Side-chain edits in a nanobody designed against a peptidase A2 domain-containing protein

The target is a peptidase A2 domain-containing protein from Chloroflexota.

Target sequence, possibly a single domain: MGTFRVQIEVGDPQGERFLAVEALVDTGATNTTLPSPLLASLGVTPHTTTVFELADGRELELGVGRTWVRVNGLQEFTQVVFASEGTEPILGAVTLEEMGLAVDPVKRRLQPVRKYLM

Starting nanobody, numbered sequentially rather than by an antibody scheme: EVQLVESGGGLVRAGGSLRLSCAASLRTSKTIIVRMGWFRQDPGKEREFVAAIMLLIDTTSYPDSVKGRFTISKDNARNAVYLQMNNLKPEDTAVYYCAVSNFWQALEELYAYWGQGTQVTVSS

In silico complex, binder last:
Amino acid sequence: MGTFRVQIEVGDPQGERFLAVEALVDTGATNTTLPSPLLASLGVTPHTTTVFELADGRELELGVGRTWVRVNGLQEFTQVVFASEGTEPILGAVTLEEMGLAVDPVKRRLQPVRKYLM
Amino acid sequence: EVQLVESGGGLVRAGGSLRLSCAASLRTSKTIIVRMGWFRQDPGKEREFVAAIMLLIDTTSYPDSVKGRFTISKDNARNAVYLQMNNLKPEDTAVYYCAVSNFWQALEELYAYWGQGTQVTVSS
């Protein structure tokens, strides 16, 4: 449960304009998850849908798209899940790995790590 | 970088109306203004939230003290907001500040750019 919040920026698909979001850093979450109205306001549309299994066994079909996310001076065109309006923004494990970032659990911050071709 | 220009303050009798305006100008095209809001402050008192509107969607917010009397509206083409203040009371007397945020979340500490304020005085 070593979660913490960071400021990220989320951009339009062209990477020209960004808005700021406080997001929960959660390495237990595979995907970066953002409110659908936030993504729609940037002109991001889902390119597919994916079925997600909730902890209680229910299935939920959510839109999936890609857009720019910036954090700590790094940026990546990353997969984002379109969640309901009230959902807390989550910076997930895939985006962190793409950016070469890991969690420092002692200082509760993101730190650079080496990227490896695997 | 945002510069804010406020106008519309003044002296009005109780029960009257005023309309405040705030125009934002961007120094760079890379920043999205997500929220514009109005706050007010009397000398020696804490700053009070008055109204906010999201520019990207049509969400407005008001505290109970002004709900039903004040209305915020926007003009996205001009990056401007307006505060229509009706049925003004002496306790509405304050300096009114326009502020903007580039954050999706509605927290006062996330408003990074503030105007110099405009005085509203409501006489009995």

All structures and binding effects are computed, not measured, and may be mistaken.

1. Against the target, the CDR1 edit L26Y makes for a worse predicted binder. L26 has no stable contact with the target, yet with tyrosine in its place the nanobody cannot be positioned reliably. No lost contact at this position explains the result, though the larger ring may disturb the loop. The starting design remains the best so far.

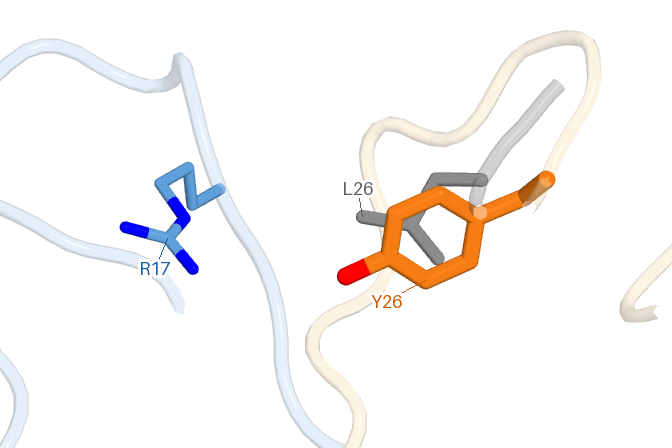
L26Y is shown with target R17, with the old side chain in gray, the new one in orange and the target residue in blue. Only one of the repeated predictions is pictured each time, with dashes for its possible hydrogen bonds; some don't hold up in repeat predictions, and the text doesn't count them.

2. With N102G in CDR3, the modelled hold of the binder on the target loosens greatly. N102 forms a main-chain hydrogen bond with the main chain of target A20, whereas the variant has no dependable binding mode. Glycine could in principle make the same bond, which suggests that the asparagine side chain helps hold the loop in a suitable shape. N102 is kept.

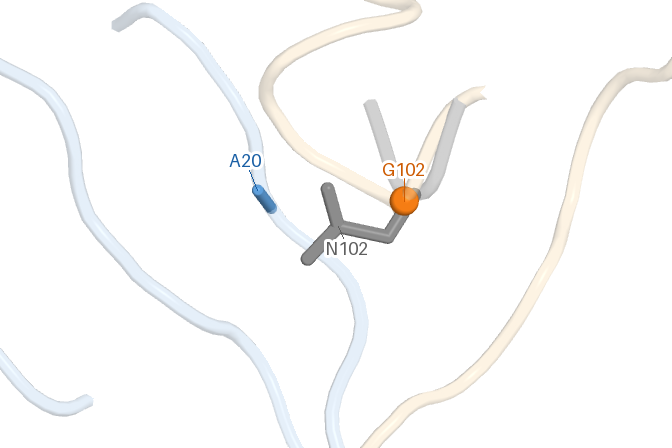
N102G is shown with target A20, with the variant laid onto the earlier design's pose.

3. As a result of L56H in CDR2, much predicted affinity toward the target is lost. L56 rests against S41 in a target helix, and with histidine the placement of the binder becomes uncertain. The rigid imidazole ring may fit poorly against the helix at this point. The edit is dropped.

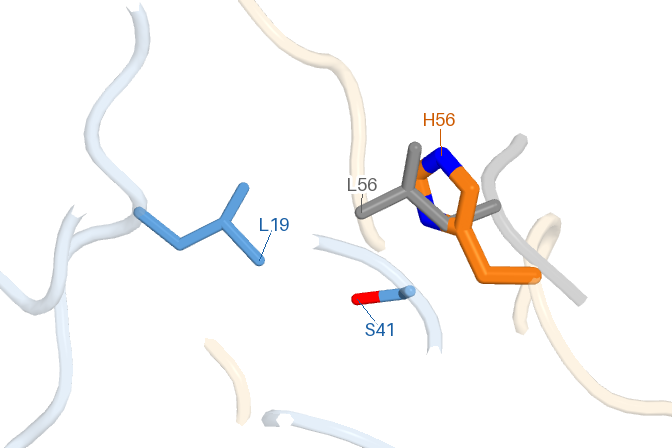
L56H is shown with target L19 and S41.

4. The CDR3 edit Q105W makes for a far worse binder in the prediction. Q105 lies against target E22 and hydrogen-bonds to its backbone, while the tryptophan variant yields no trustworthy complex. A slim, flexible amide probably reaches this part of the target strand in a way that a bulky indole cannot. The starting design is still the best so far.

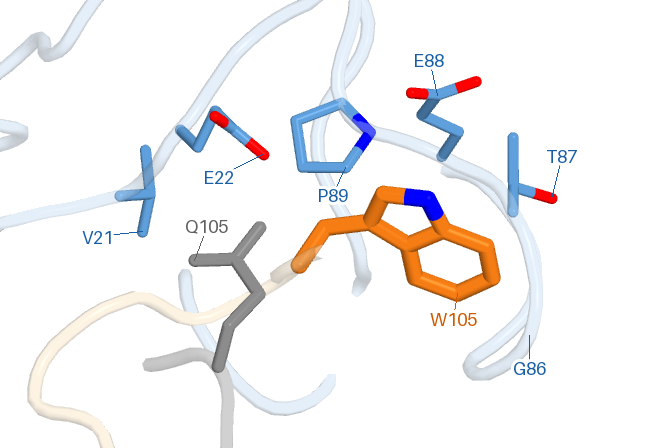
Q105W is shown with target V21, E22, G86, T87, E88 and P89.

5. With T31Y in CDR1, the predicted hold on the target tightens. T31 only grazes target R17 and F18, and Y31 makes no lasting contact. Elsewhere, binder N102 gains a hydrogen bond to the backbone of target F18 and packing against target L19, while binder K30 loses its main-chain hydrogen bond with that same F18. The benefit therefore seems indirect, perhaps arising from how the loops settle against the strand. The T31Y variant becomes the best design so far.

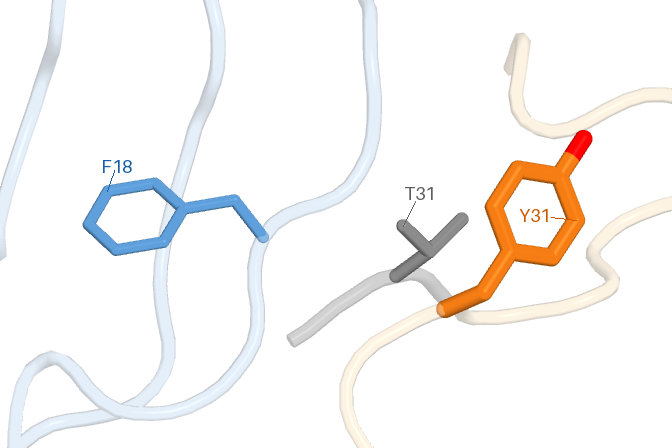
T31Y is shown with target F18.

6. As a result of S29Y in CDR1, computed affinity is lost relative to the T31Y design. S29 brushes target R17 in that design, and Y29 finds no stable partner. Binder W104 and Q105 gain packing against target V21, but binder N102 gives up its new contacts with target F18 and L19. A small residue may suit position 29 better, although this exchange of contacts does not establish a cause. S29 stays.

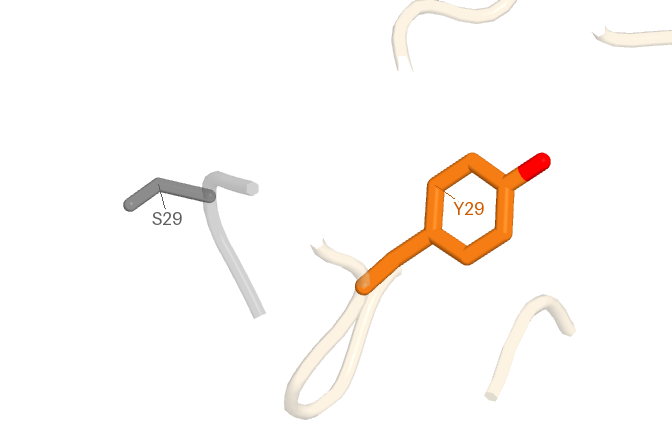
S29Y is shown with the old binder laid onto the new pose and no target residue close enough to be drawn.

7. Against the target, F103Y in CDR3 makes for an essentially unchanged predicted binder. F103 lies across target Q7, A20, V21 and E22. Y103 retains the packing against Q7, A20 and V21 and adds a hydrogen bond to Q7, but no longer rests on E22. The shared aromatic ring appears to do the work, and the new bond may only repay the cost of removing water from the hydroxyl. F103 is retained.

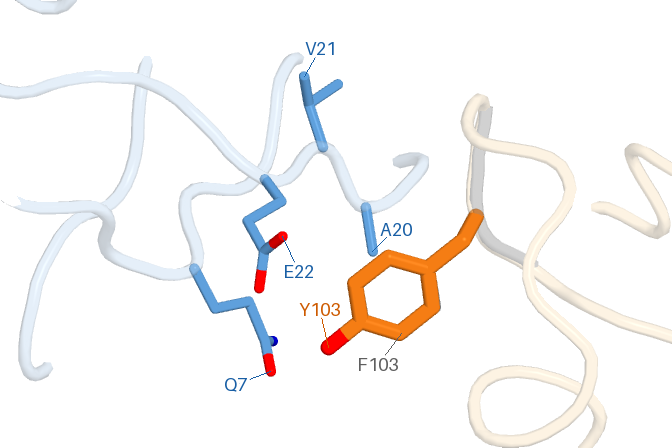
F103Y is shown with target Q7, A20, V21 and E22.

8. With L107K in CDR3, the binder's hold on the target is predicted to tighten. L107 has no persistent contact, whereas K107 forms a salt bridge with target E22. The long, positively charged side chain reaches an acidic residue that leucine cannot pair with, and this probably accounts for the gain. L107K is carried forward with T31Y in the best design so far.

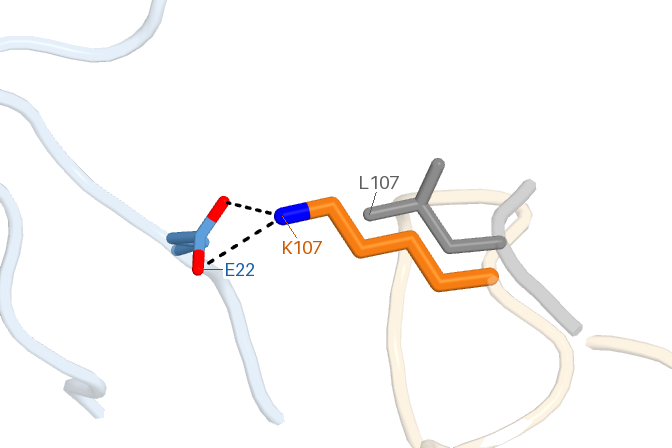
L107K is shown with target E22.

9. As a result of I57Y in CDR2, predicted affinity falls. I57 makes only glancing contact with target P37, while Y57 sits against that proline and hydrogen-bonds to its backbone. These added contacts do not explain the decline. Fitting a large, partly polar side chain beside the target helix may cost more than the contacts return, and the edit is not kept.

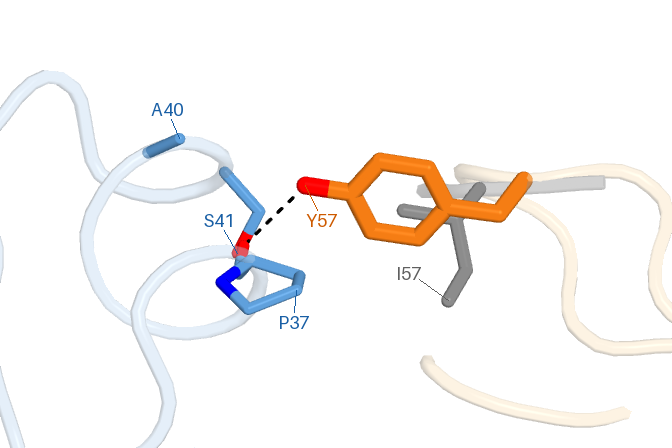
I57Y is shown with target P37, A40 and S41.

10. The CDR1 edit V34I is predicted to make for a much worse binder. V34 makes hydrophobic contact with target L19, and with isoleucine no well-defined complex emerges. Both side chains are nonpolar and branched at the beta carbon, and they differ by a single methylene group. The result suggests a tightly fitted position with little room for extra volume. V34 stays.

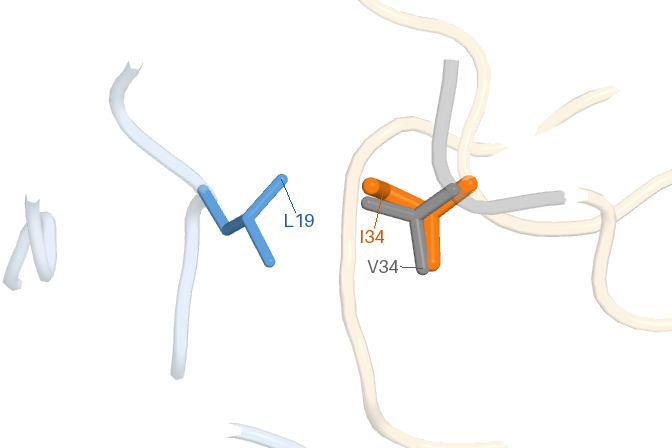
V34I is shown with target L19.

11. With F103L in CDR3, the computed hold on the target loosens sharply. F103 covers target Q7, A20 and V21, whereas the leucine variant cannot be placed with any certainty. Since tyrosine is tolerated here, hydrophobicity alone seems insufficient, and this stretch of strand surface probably needs a broad, flat ring. The best design so far keeps F103.

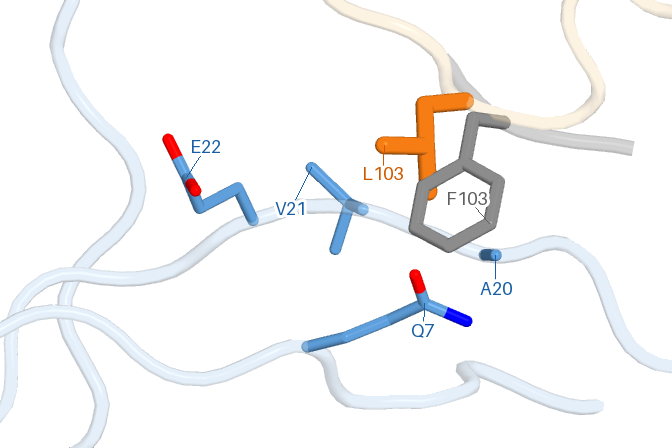
F103L is shown with target Q7, A20, V21 and E22.

12. As a result of L110Y in CDR3, predicted affinity toward the target is gained. L110 does not engage the target consistently, but Y110 hydrogen-bonds to target E22, already the partner of binder Q105 and K107. The longer reach and hydroxyl of tyrosine plausibly supply the benefit. Binder N102 loses its contacts with target F18 and L19, so these appear dispensable here. L110Y joins T31Y and L107K in the best design so far.

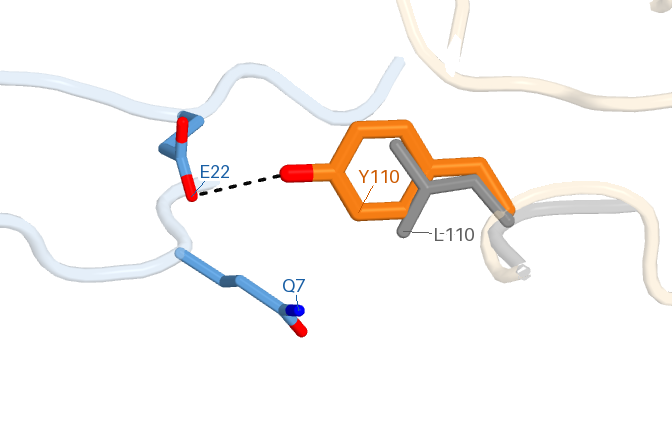
L110Y is shown with target Q7 and E22.

13. Against the target, N102D in CDR3 makes for a far worse modelled binder. D102 preserves the main-chain hydrogen bond that N102 makes with target A20, and binder W104 gains packing against target L19, so the contacts do not account for the loss. A negative charge may be costly in this setting. Together with N102G, the result suggests that the neutral amide itself matters, perhaps by supporting the loop. The edit is dropped.

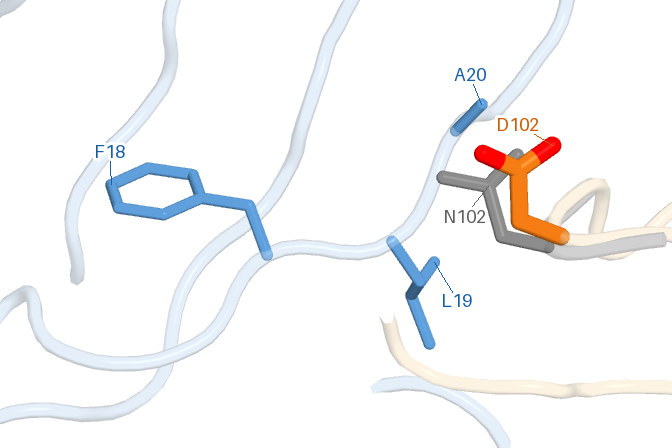
N102D is shown with target F18, L19 and A20.

14. With L56T in CDR2, the expected hold on the target is about the same. Threonine rests against target S41, as leucine does. The position thus accepts a smaller, more polar side chain, which suggests that the poor result with histidine reflects the ring more than polarity as such. With no clear gain, the best design so far keeps L56.

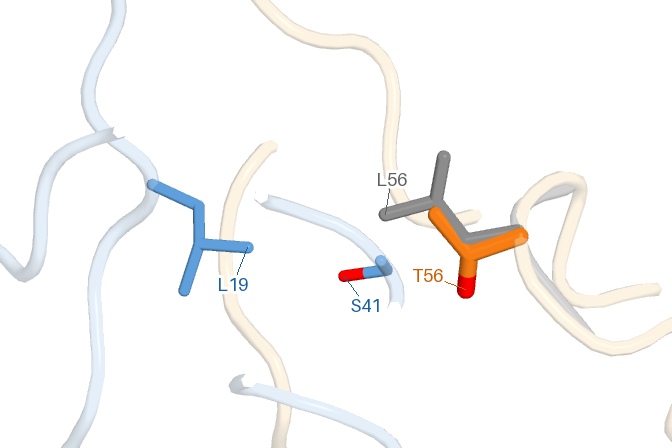
L56T is shown with target L19 and S41.

15. As a result of I57E in CDR2, modelled affinity is lost. I57 lightly contacts target P37 and E85, while E57 places a negative charge close to that of E85. Repulsion between the carboxylates is a likely contributor. Because tyrosine also fares worse, a moderately sized nonpolar residue seems to suit this position, and I57 stays.

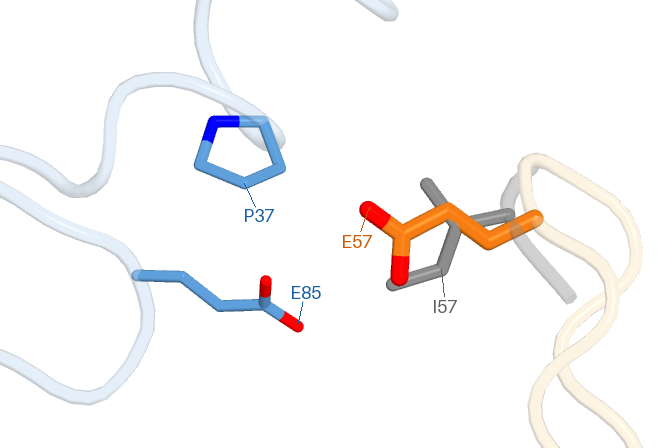
I57E is shown with target P37 and E85.

The best design overall carries T31Y, L107K and L110Y. It is predicted to bind far better than the starting nanobody, and its interface is modelled with confidence.

Final sequence: EVQLVESGGGLVRAGGSLRLSCAASLRTSKYIIVRMGWFRQDPGKEREFVAAIMLLIDTTSYPDSVKGRFTISKDNARNAVYLQMNNLKPEDTAVYYCAVSNFWQAKEEYYAYWGQGTQVTVSS

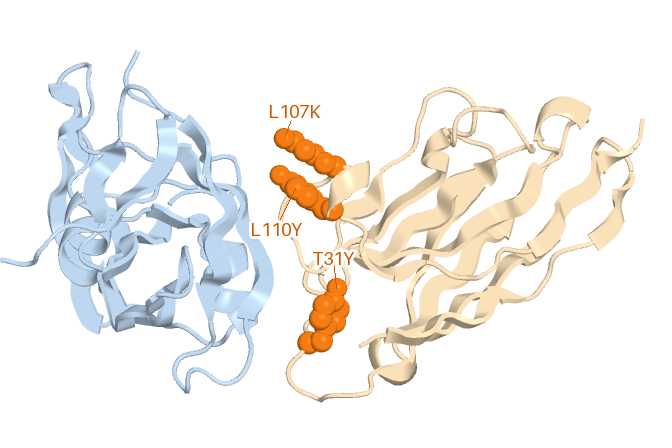
The whole final complex is shown with the target in pale blue, the binder in pale orange and the side chains changed by T31Y, L107K and L110Y as orange spheres.

The predictions favor a binder whose CDR3 runs along the target strand around A20 to E22. Binder N102 and W104 make main-chain hydrogen bonds with target A20, and W104 also lies against target P37 and L38. Among the residues compared, the preferences are asparagine at binder position 102, an aromatic ring at 103 and glutamine at 105. The gains that come with a direct new contact involve target E22, which favors a positive charge at binder position 107 and a far-reaching hydrogen-bond donor at 110.

In CDR1, binder S29 and I32 meet target R17, I32 also meets target F18, and V34 fits against target L19. The predictions favor keeping binder positions 29 and 34 small and placing tyrosine at 31, where its effect appears indirect. In CDR2, leucine or threonine serves at 56 against target S41, and isoleucine is preferred at 57. The changes to avoid in the binder are added bulk at 26, 29, 34, 57 or 105, histidine at 56, glycine or aspartate at 102, loss of the ring at 103, and a negative charge near target E85.